# Fitting a nanobody to a RiboL-PSP-HEPN domain protein

The surface this nanobody covers has two parts: a stretch where a helix runs into a short, charged loop, and the C-terminal helix with its tail. Both belong to a RiboL-PSP-HEPN domain-containing protein from Nostocales.

Target sequence: MKHETDNATKTYLKLKMFELQGYDKFHQLRKLDYRPSNLGFGANVKTGDIVRFASRIRLAKSFRGIKVEGYSQETVSGYDAFFIVFLTHSALEQFLKINSLDSKTLCSLIATYNSEKVIQEFIKKDKEGKLYNFLYEKLQDKKLKAKLNECRNQKNTNVADLSASIRHIFAHGYLCAHTNGIYPKNVSSICTSISDFLLNFMDAEFSKKIEEFYKKLYMN

Starting nanobody: ELQLVESGGGLVQAGGSLTVSCAASGRSVSTFVMGWSRQAPGKERELVAVISTNSNILYADTVKGRFTISRDNAKNTLYLQMNSLKPEDTAMYYCAARLTRGGIWDYWGQGTQVTVSG

Folding the sequences together gives this model.
Amino acid sequence: MKHETDNATKTYLKLKMFELQGYDKFHQLRKLDYRPSNLGFGANVKTGDIVRFASRIRLAKSFRGIKVEGYSQETVSGYDAFFIVFLTHSALEQFLKINSLDSKTLCSLIATYNSEKVIQEFIKKDKEGKLYNFLYEKLQDKKLKAKLNECRNQKNTNVADLSASIRHIFAHGYLCAHTNGIYPKNVSSICTSISDFLLNFMDAEFSKKIEEFYKKLYMN
Amino acid sequence: ELQLVESGGGLVQAGGSLTVSCAASGRSVSTFVMGWSRQAPGKERELVAVISTNSNILYADTVKGRFTISRDNAKNTLYLQMNSLKPEDTAMYYCAARLTRGGIWDYWGQGTQVTVSG
Repeated sequence: MKHETDNATKTYLKLKMFELQGYDKFHQLRKLDYRPSNLGFGANVKTGDIVRFASRIRLAKSFRGIKVEGYSQETVSGYDAFFIVFLTHSALEQFLKINSLDSKTLCSLIATYNSEKVIQEFIKKDKEGKLYNFLYEKLQDKKLKAKLNECRNQKNTNVADLSASIRHIFAHGYLCAHTNGIYPKNVSSICTSISDFLLNFMDAEFSKKIEEFYKKLYMN
Repeated sequence: ELQLVESGGGLVQAGGSLTVSCAASGRSVSTFVMGWSRQAPGKERELVAVISTNSNILYADTVKGRFTISRDNAKNTLYLQMNSLKPEDTAMYYCAARLTRGGIWDYWGQGTQVTVSG
């Protein structure tokens, strides 16, 4: 479908703003017949997996809230916060798949991105530990519960364990922005911090892989 | 096996034009991603241009708009047409090839010297 030049330009600029960092360069390499495995992605990774990852990044970066009938604005703002973490974590799951990363390797990698600041912000903004206590009480996965507790004690700086905890409880219908005295403004701040960190982390790692390959290509 | 031999290098005045060629033998160039790289004295080898098996093309920013890569499958030959040449283009020019499933570059020619004076 053709658009007027002005409308097409505006759409392009918006898509570029929310685009996965390095994605344009990935497509250049694809046109030169490089496969994801040549670029250091997992052996079974297809171009479609990278396209789906980029699509999830765009969705998470462009999300600006939900529209639902019959809910207060305060309740909606709480759900907005949980949705952005849900969308961000969905992108992270695809990120792990395309890089064939396990949780131990992911943890080590995330730690190189000053992730302790996000953990400190979570603790600071979670007044009286109300969000933490709610998540810990409702999680059934013993390993994730232990990781969440280690985040609370600042012994685990893997921000992905925070996003996994929130995503899990939200997806199972336990988490409501107004329940248990948890203030939507604090939840929103915490969730935004988690999402911004993880999106920046994924941008940096994807871009780094593409740029490292370009350096090899140019030096040969 | 694939063998690559460059030719057409020489001395040319700044602002002039020159075409270098890469004759391939042993296998068809149509099955390879082909490219040109160059190495100036005292510098690292750098990419100039790439042409994929489907004729998608990438140029280095320093040559974009001045250089044209092309391939003639019937003659089994790769070309680099160089226009508006600058002294900075002085280098040994290498033809290279790789399989679509290969590494960065699998095959290299011996190179042809291009010298731009003035």

Numbering is sequential along each chain and follows no antibody scheme. The binder's CDR loops meet the target between K31 and N38, while its framework and part of CDR3 lie against target residues between F213 and N220. All structures and effects on binding here come from computation, with nothing measured by experiment.

Each design is made from the reference, the best design so far, and compared with it. The starting nanobody is the first reference.

## 1. T100N/G102A

What does T100N/G102A do in CDR3?

Result: Predicted affinity falls. In the reference, binder T100 rests against target D33, and the G102 backbone hydrogen-bonds to target N38. The variant cannot be placed reliably, so the fate of these contacts is unknown and neither edit can be singled out.

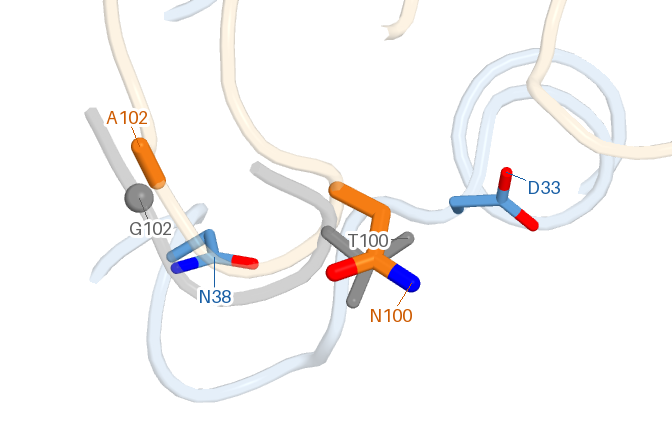
T100N/G102A beside target D33 and N38, with old side chains in gray, new ones in orange and target residues in blue. Throughout, dashed lines are the polar contacts of just the one model drawn; a bond that most other predictions lack is treated as absent in the text.

## 2. R101G

What happens when R101G removes a charged CDR3 side chain?

Result: Computed binding goes up, and this design becomes the reference. Binder R101 sits near target R35, another positive charge, whereas glycine only grazes R35 and N38. Relief of that repulsion is a likely reason for the gain. Binder R98 also gains a hydrogen bond to the backbone of target D33, while T100 stops packing against that residue.

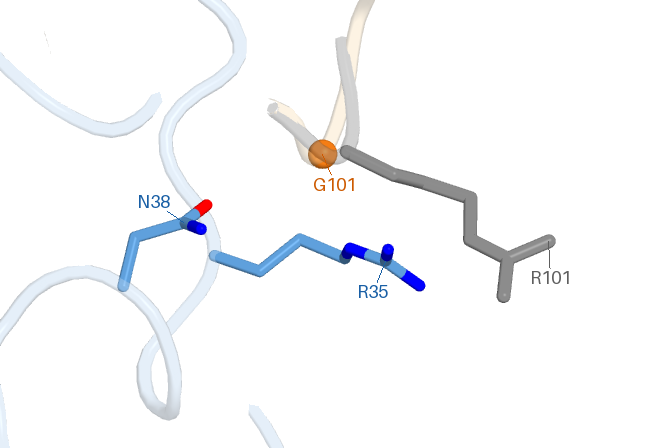
R101G with target R35 and N38.

## 3. W105F

How does a smaller aromatic ring in CDR3, W105F, fare?

Result: The edit is predicted to be about neutral and is not kept. Tryptophan lies against target L217 and N220, while phenylalanine only brushes N220. The larger ring's extra contact seems to add little.

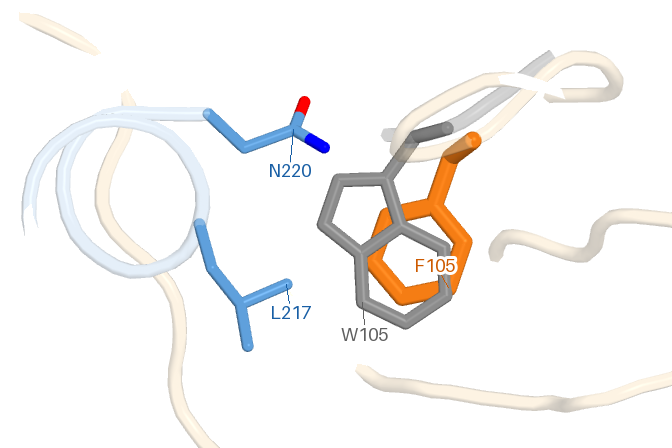
W105F with target L217 and N220.

## 4. L58F

What does L58F do in CDR2?

Result: Predicted affinity falls sharply. Binder L58 makes a hydrophobic contact with target L32, and the phenylalanine variant has no dependable pose. A larger, rigid ring may fit poorly where the two leucines meet.

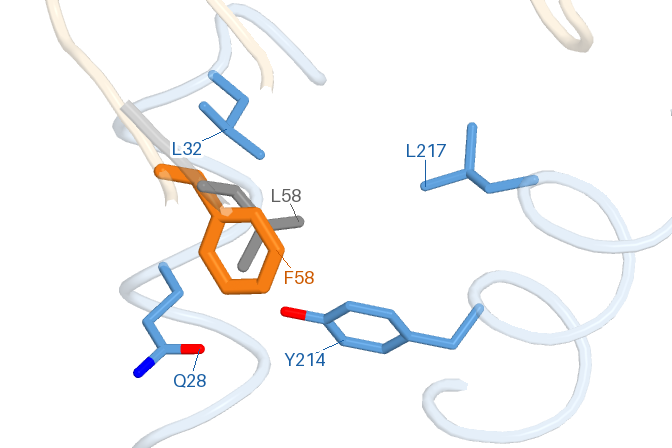
L58F with target Q28, L32, Y214 and L217.

## 5. I57T/I104M

What follows when I57T/I104M replaces isoleucines in CDR2 and CDR3?

Result: The design is inferior by the score. Binder I57 hardly reaches target L32, but I104 nestles against F213, K216 and L217 of the target's last helix. That makes I104M the likelier cause, though the edits come together and the new binding geometry is uncertain.

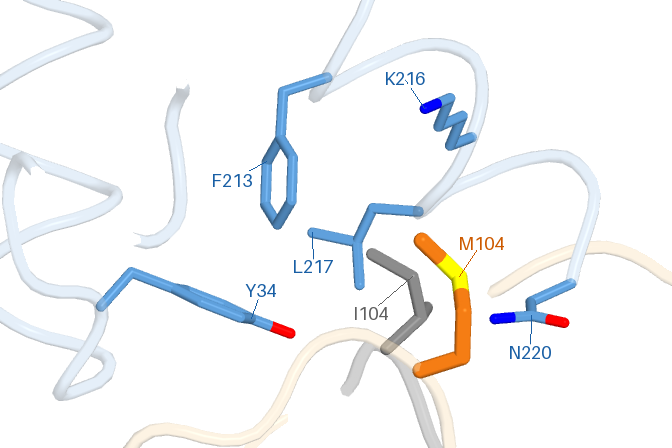
I104M with target Y34, F213, K216, L217 and N220.

## 6. N56H/W105D

How does N56H/W105D, with histidine in CDR2 and aspartate in CDR3, compare?

Result: Computed binding goes down steeply. Binder N56 packs against target K31 and hydrogen-bonds to its backbone, and W105 covers target L217 and N220. Histidine might disrupt that bond, and aspartate might be costly to bury, but there is no trustworthy pose to test either idea.

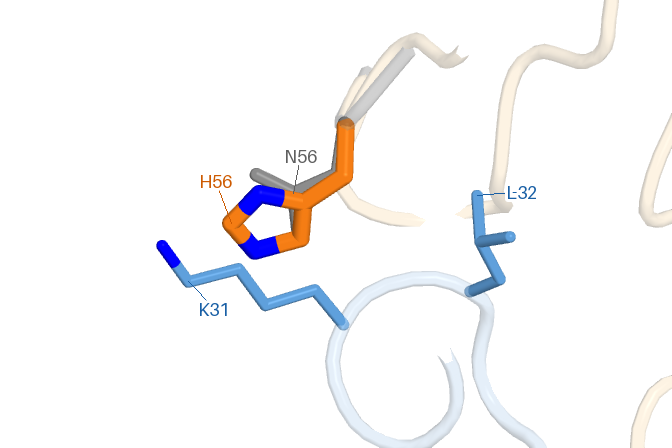
N56H laid onto the earlier design's pose, with target K31 and L32.

## 7. I57W/I104Y

What if I57W/I104Y puts aromatic rings in CDR2 and CDR3?

Result: The pair is predicted to be strongly deleterious, and the binder's placement becomes uncertain. Tyrosine may be too bulky where binder I104 meets the target's last helix. Tryptophan, replacing a residue that only skims target L32, could also contribute.

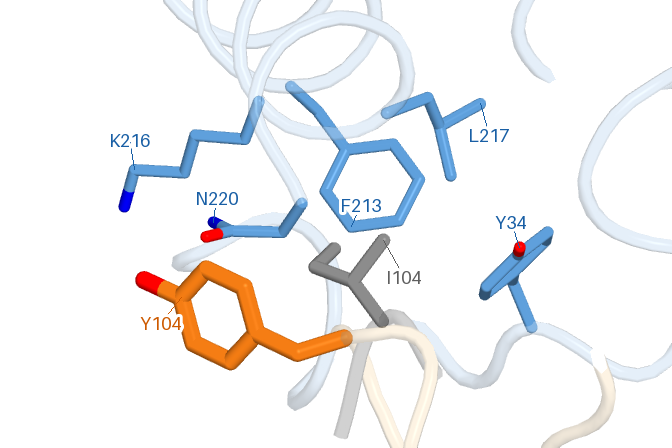
I104Y with target Y34, F213, K216, L217 and N220.

## 8. V33T/W105F

What does V33T/W105F do across CDR1 and CDR3?

Result: Predicted affinity rises, and both edits join R101G in the reference. Binder V33 simply rests on target D33. Threonine has a similar shape but carries a hydroxyl, and it hydrogen-bonds to target D33 and the L32 backbone. Binder F105 packs against target N220 but no longer L217. Elsewhere, binder T53 gains packing with target D33, and R98 loses its bond to the target's L32 backbone.

Since W105F alone is about neutral in design 3, V33T probably supplies the gain by giving the aspartate a polar partner.

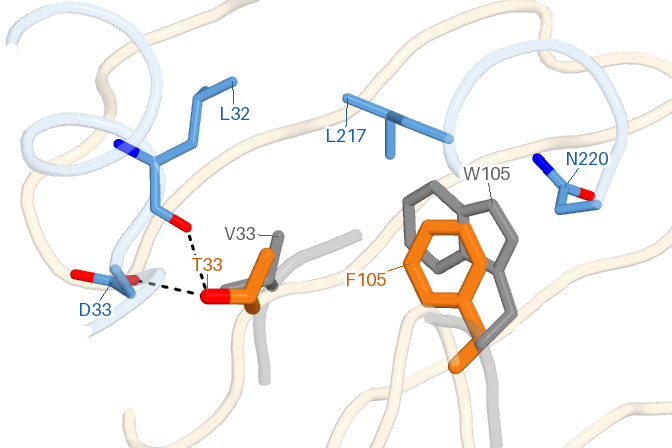
V33T/W105F with target L32, D33, L217 and N220.

## 9. I57V/G101W

How does I57V/G101W, trimming a CDR2 residue and enlarging one in CDR3, fare?

Result: It is far inferior by the score. In the reference, binder I57 and G101 make only glancing contact with target L32 and N38, respectively, so lost contacts hardly explain the drop. Tryptophan may crowd the target loop or restrict CDR3, though the variant's pose is unresolved.

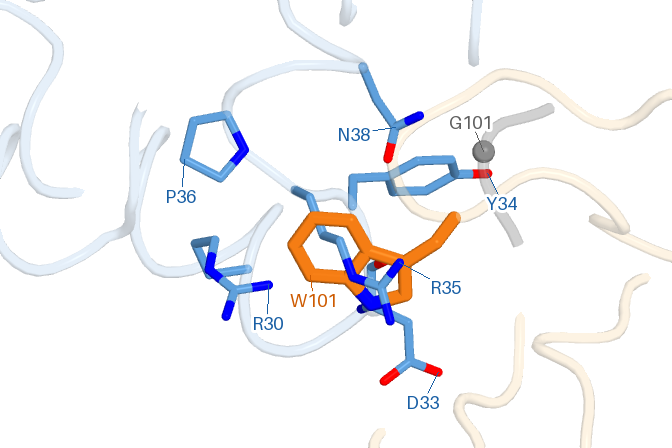
G101W laid onto the earlier design's pose, with target R30, D33, Y34, R35, P36 and N38.

## 10. R98Y/F105N

What is the effect of R98Y/F105N in CDR3?

Result: Predicted affinity falls a long way. Binder R98 lies along target Y34 and hydrogen-bonds to the D33 backbone, while F105 rests on target N220. No reliable complex emerges for the variant. Tyrosine may lack the flexible reach of arginine, but losing the ring at 105 could matter too.

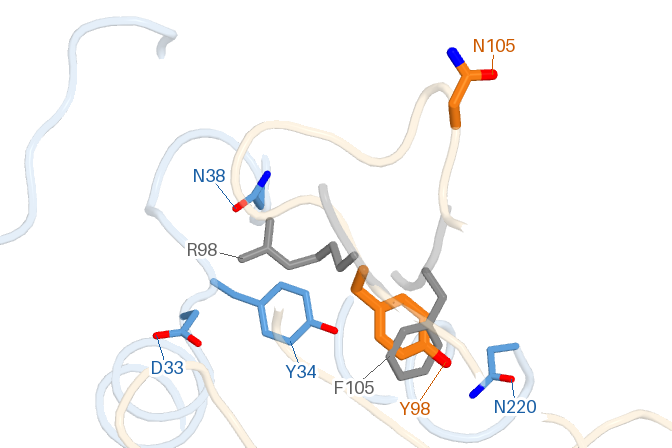
R98Y/F105N laid onto the earlier design's pose, with target D33, Y34, N38 and N220.

## 11. G103A

What happens when G103A adds a methyl group to CDR3?

Result: Computed binding goes down sharply. Binder G103 only grazes target Y34, and the alanine variant cannot be positioned with confidence. The contacts do not explain so large an effect. The loop may need a backbone shape that favors glycine, or may have no room for a side chain.

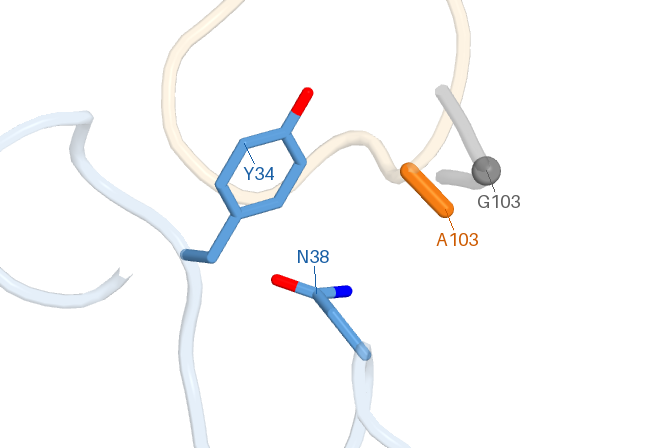
G103A with target Y34 and N38.

## 12. I57V/L58W

How do the adjacent CDR2 edits I57V/L58W compare?

Result: They are predicted to be highly deleterious. Binder L58 presses against target L32, which I57 scarcely reaches, and the new contacts are uncertain. The outcome resembles that of L58F, suggesting that a ring fits badly at 58, although I57V is never tested alone.

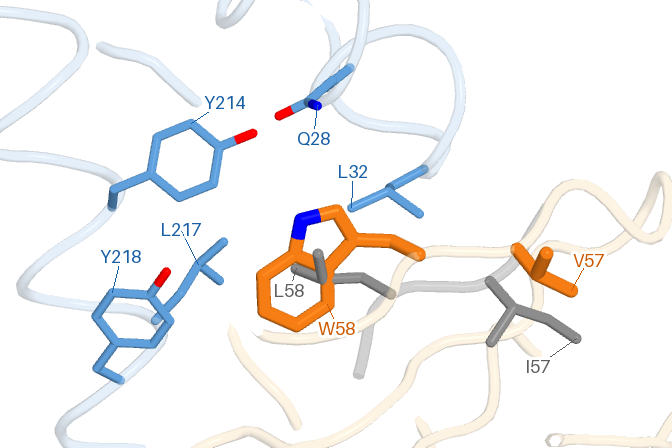
I57V/L58W with target Q28, L32, Y214, L217 and Y218.

## 13. G101K

What does a lysine in CDR3, G101K, do?

Result: Predicted affinity falls. Glycine lightly contacts target N38, whereas lysine brushes target D33 in a shifted pose. Binder T33 loses its hydrogen bonds to target L32 and D33, and binder S37 loses its bond to target N220. In exchange, binder L47 and L58 pack against target Y214 and Q28, respectively, and R98 regains its bond to the target's L32 backbone.

The exchange appears unfavorable. Together with the arginine and tryptophan results, it suggests that bulk, and perhaps positive charge, is unwelcome at 101.

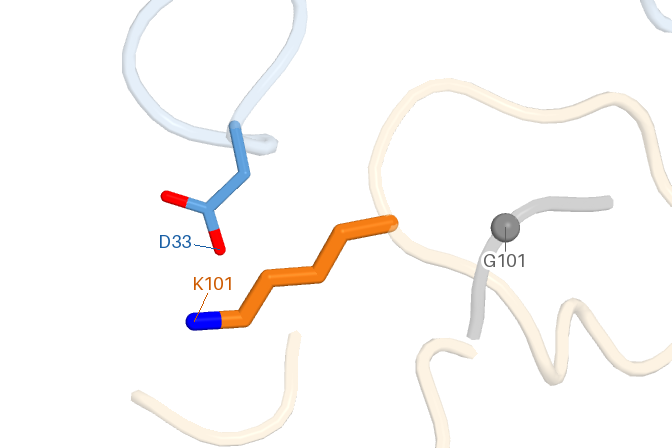
G101K with target D33, the old binder laid onto the new pose.

## 14. L58P/I104F

What follows from L58P/I104F in CDR2 and CDR3?

Result: The design is much inferior by the score and has no convincing pose. In the reference, binder L58 meets target L32, while I104 packs against the target's last helix and N220 and bonds through its backbone to target Y34. Proline could distort the strand at 58, and phenylalanine could crowd the helix.

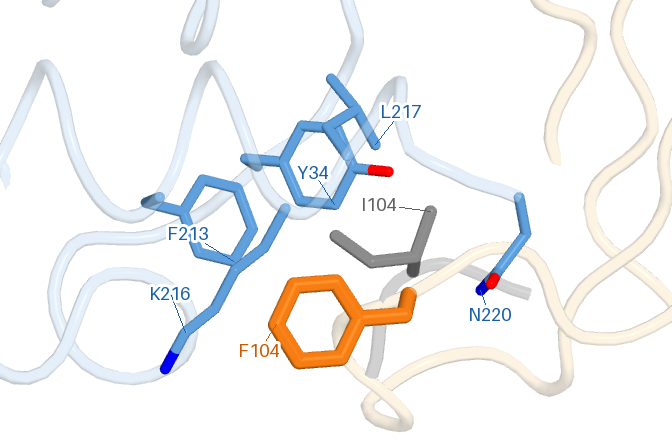
I104F with target Y34, F213, K216, L217 and N220.

## 15. S52G

What happens when S52G removes a small CDR2 side chain?

Result: Computed binding is essentially unchanged, and the reference keeps serine. Binder S52 hydrogen-bonds to the backbone of target K31 and packs against L32, while glycine only skims target K31, L32 and D33. A modelled hydrogen bond may bring little net benefit, perhaps because water can take its place.

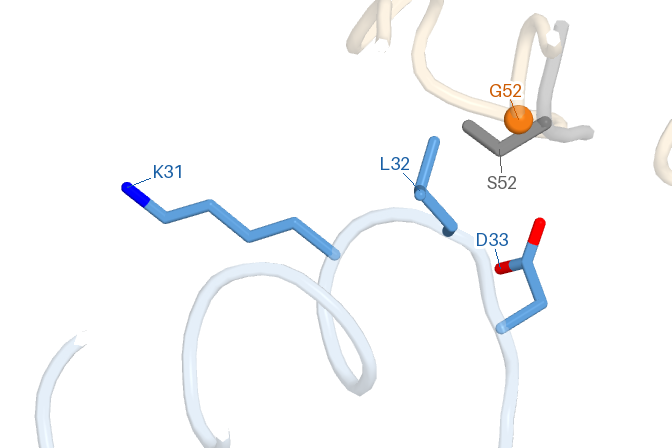
S52G with target K31, L32 and D33.

## 16. T53V/I104L

How does T53V/I104L, which roughly preserves side-chain size in CDR2 and CDR3, fare?

Result: Predicted affinity falls steeply. Binder T53 hydrogen-bonds to target D33 through both backbone and side chain, and valine lacks the hydroxyl for the latter bond. Leucine at 104 branches differently from the isoleucine lying against the target's last helix. Either change could be responsible, and the variant's contacts remain undetermined.

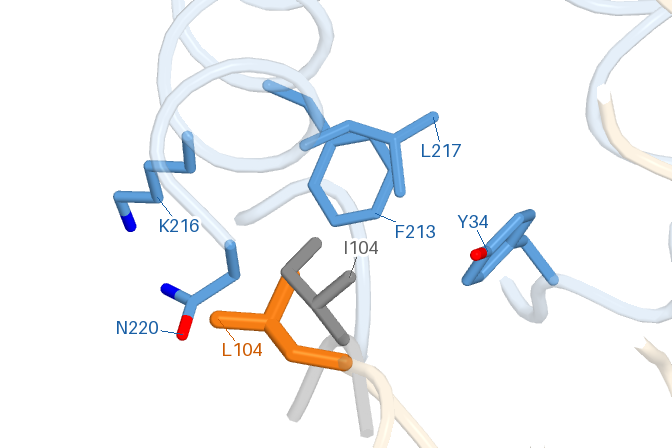
I104L with target Y34, F213, K216, L217 and N220.

## 17. L58R/I104L

What does L58R/I104L do in the same two loops?

Result: Computed binding goes down by a wide margin, and no pose stands out. Arginine puts a long, charged side chain where binder L58 meets the hydrophobic target L32, a plausible mismatch. However, I104L is shared with design 16, so altered packing against the helix may also be involved.

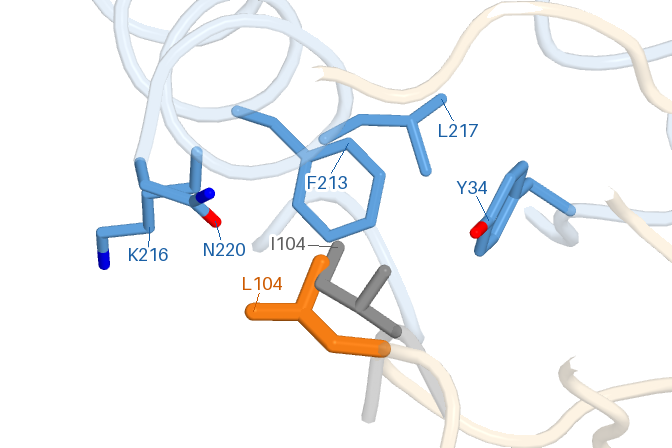
I104L shown among target Y34, F213, K216, L217 and N220.

## 18. R98K/T100A

How does R98K/T100A, with two smaller CDR3 side chains, compare?

Result: It is superior by the score and becomes the reference. Like arginine, binder K98 lies against target Y34 and hydrogen-bonds to the D33 backbone. Binder A100, like threonine, only brushes target R35. These unchanged contacts do not explain the gain, and neither edit can take the credit alone.

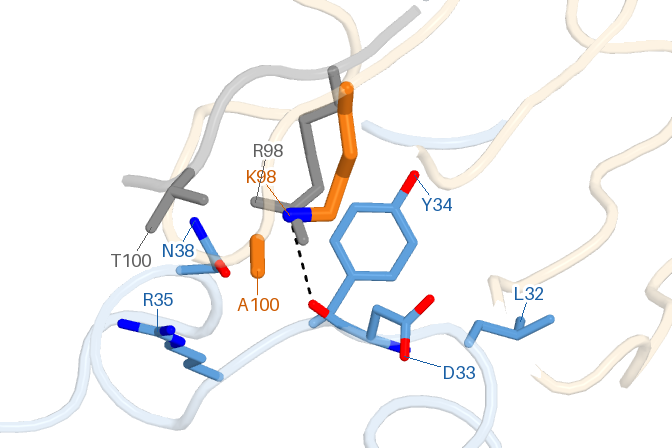
R98K/T100A with target L32, D33, Y34, R35 and N38.

## The final design

Design 18 is the best overall. It carries V33T/R98K/T100A/R101G/W105F and is far superior to the start by the score, with an interface modelled at moderate confidence.

Final sequence: ELQLVESGGGLVQAGGSLTVSCAASGRSVSTFTMGWSRQAPGKERELVAVISTNSNILYADTVKGRFTISRDNAKNTLYLQMNSLKPEDTAMYYCAAKLAGGGIFDYWGQGTQVTVSG

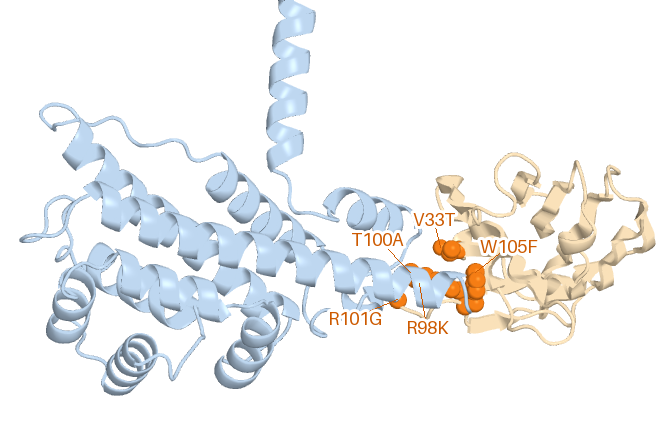
The whole final complex, with the target in pale blue, the binder in pale orange and side chains that differ from the start as orange spheres.

## What this target wants from a binder

The predictions favor small hydrogen-bonding partners around target D33, supplied by threonines at binder positions 33 and 53. Nearby, they favor leucine at binder 58 against target L32, and a long, flexible donor such as lysine at 98 to lie along target Y34 and reach the D33 backbone. Binder S52 and N56 bond to the backbone of target K31, though the serine appears dispensable.

On the target's last helix and tail, binder I104 and framework L47 provide hydrophobic packing, and framework S37 and E44 meet target N220 and M219, respectively. The framework positions go untested. Every design that replaces I104 is inferior by the score, although each carries a second edit. Either phenylalanine or tryptophan serves at binder 105.

In the middle of CDR3, near target R35 and N38, the predictions favor very small residues: alanine at 100 in the best design, then glycines at 101 to 103. They argue against large or positive side chains at 101, even a methyl group at 103, and aromatic rings at 58.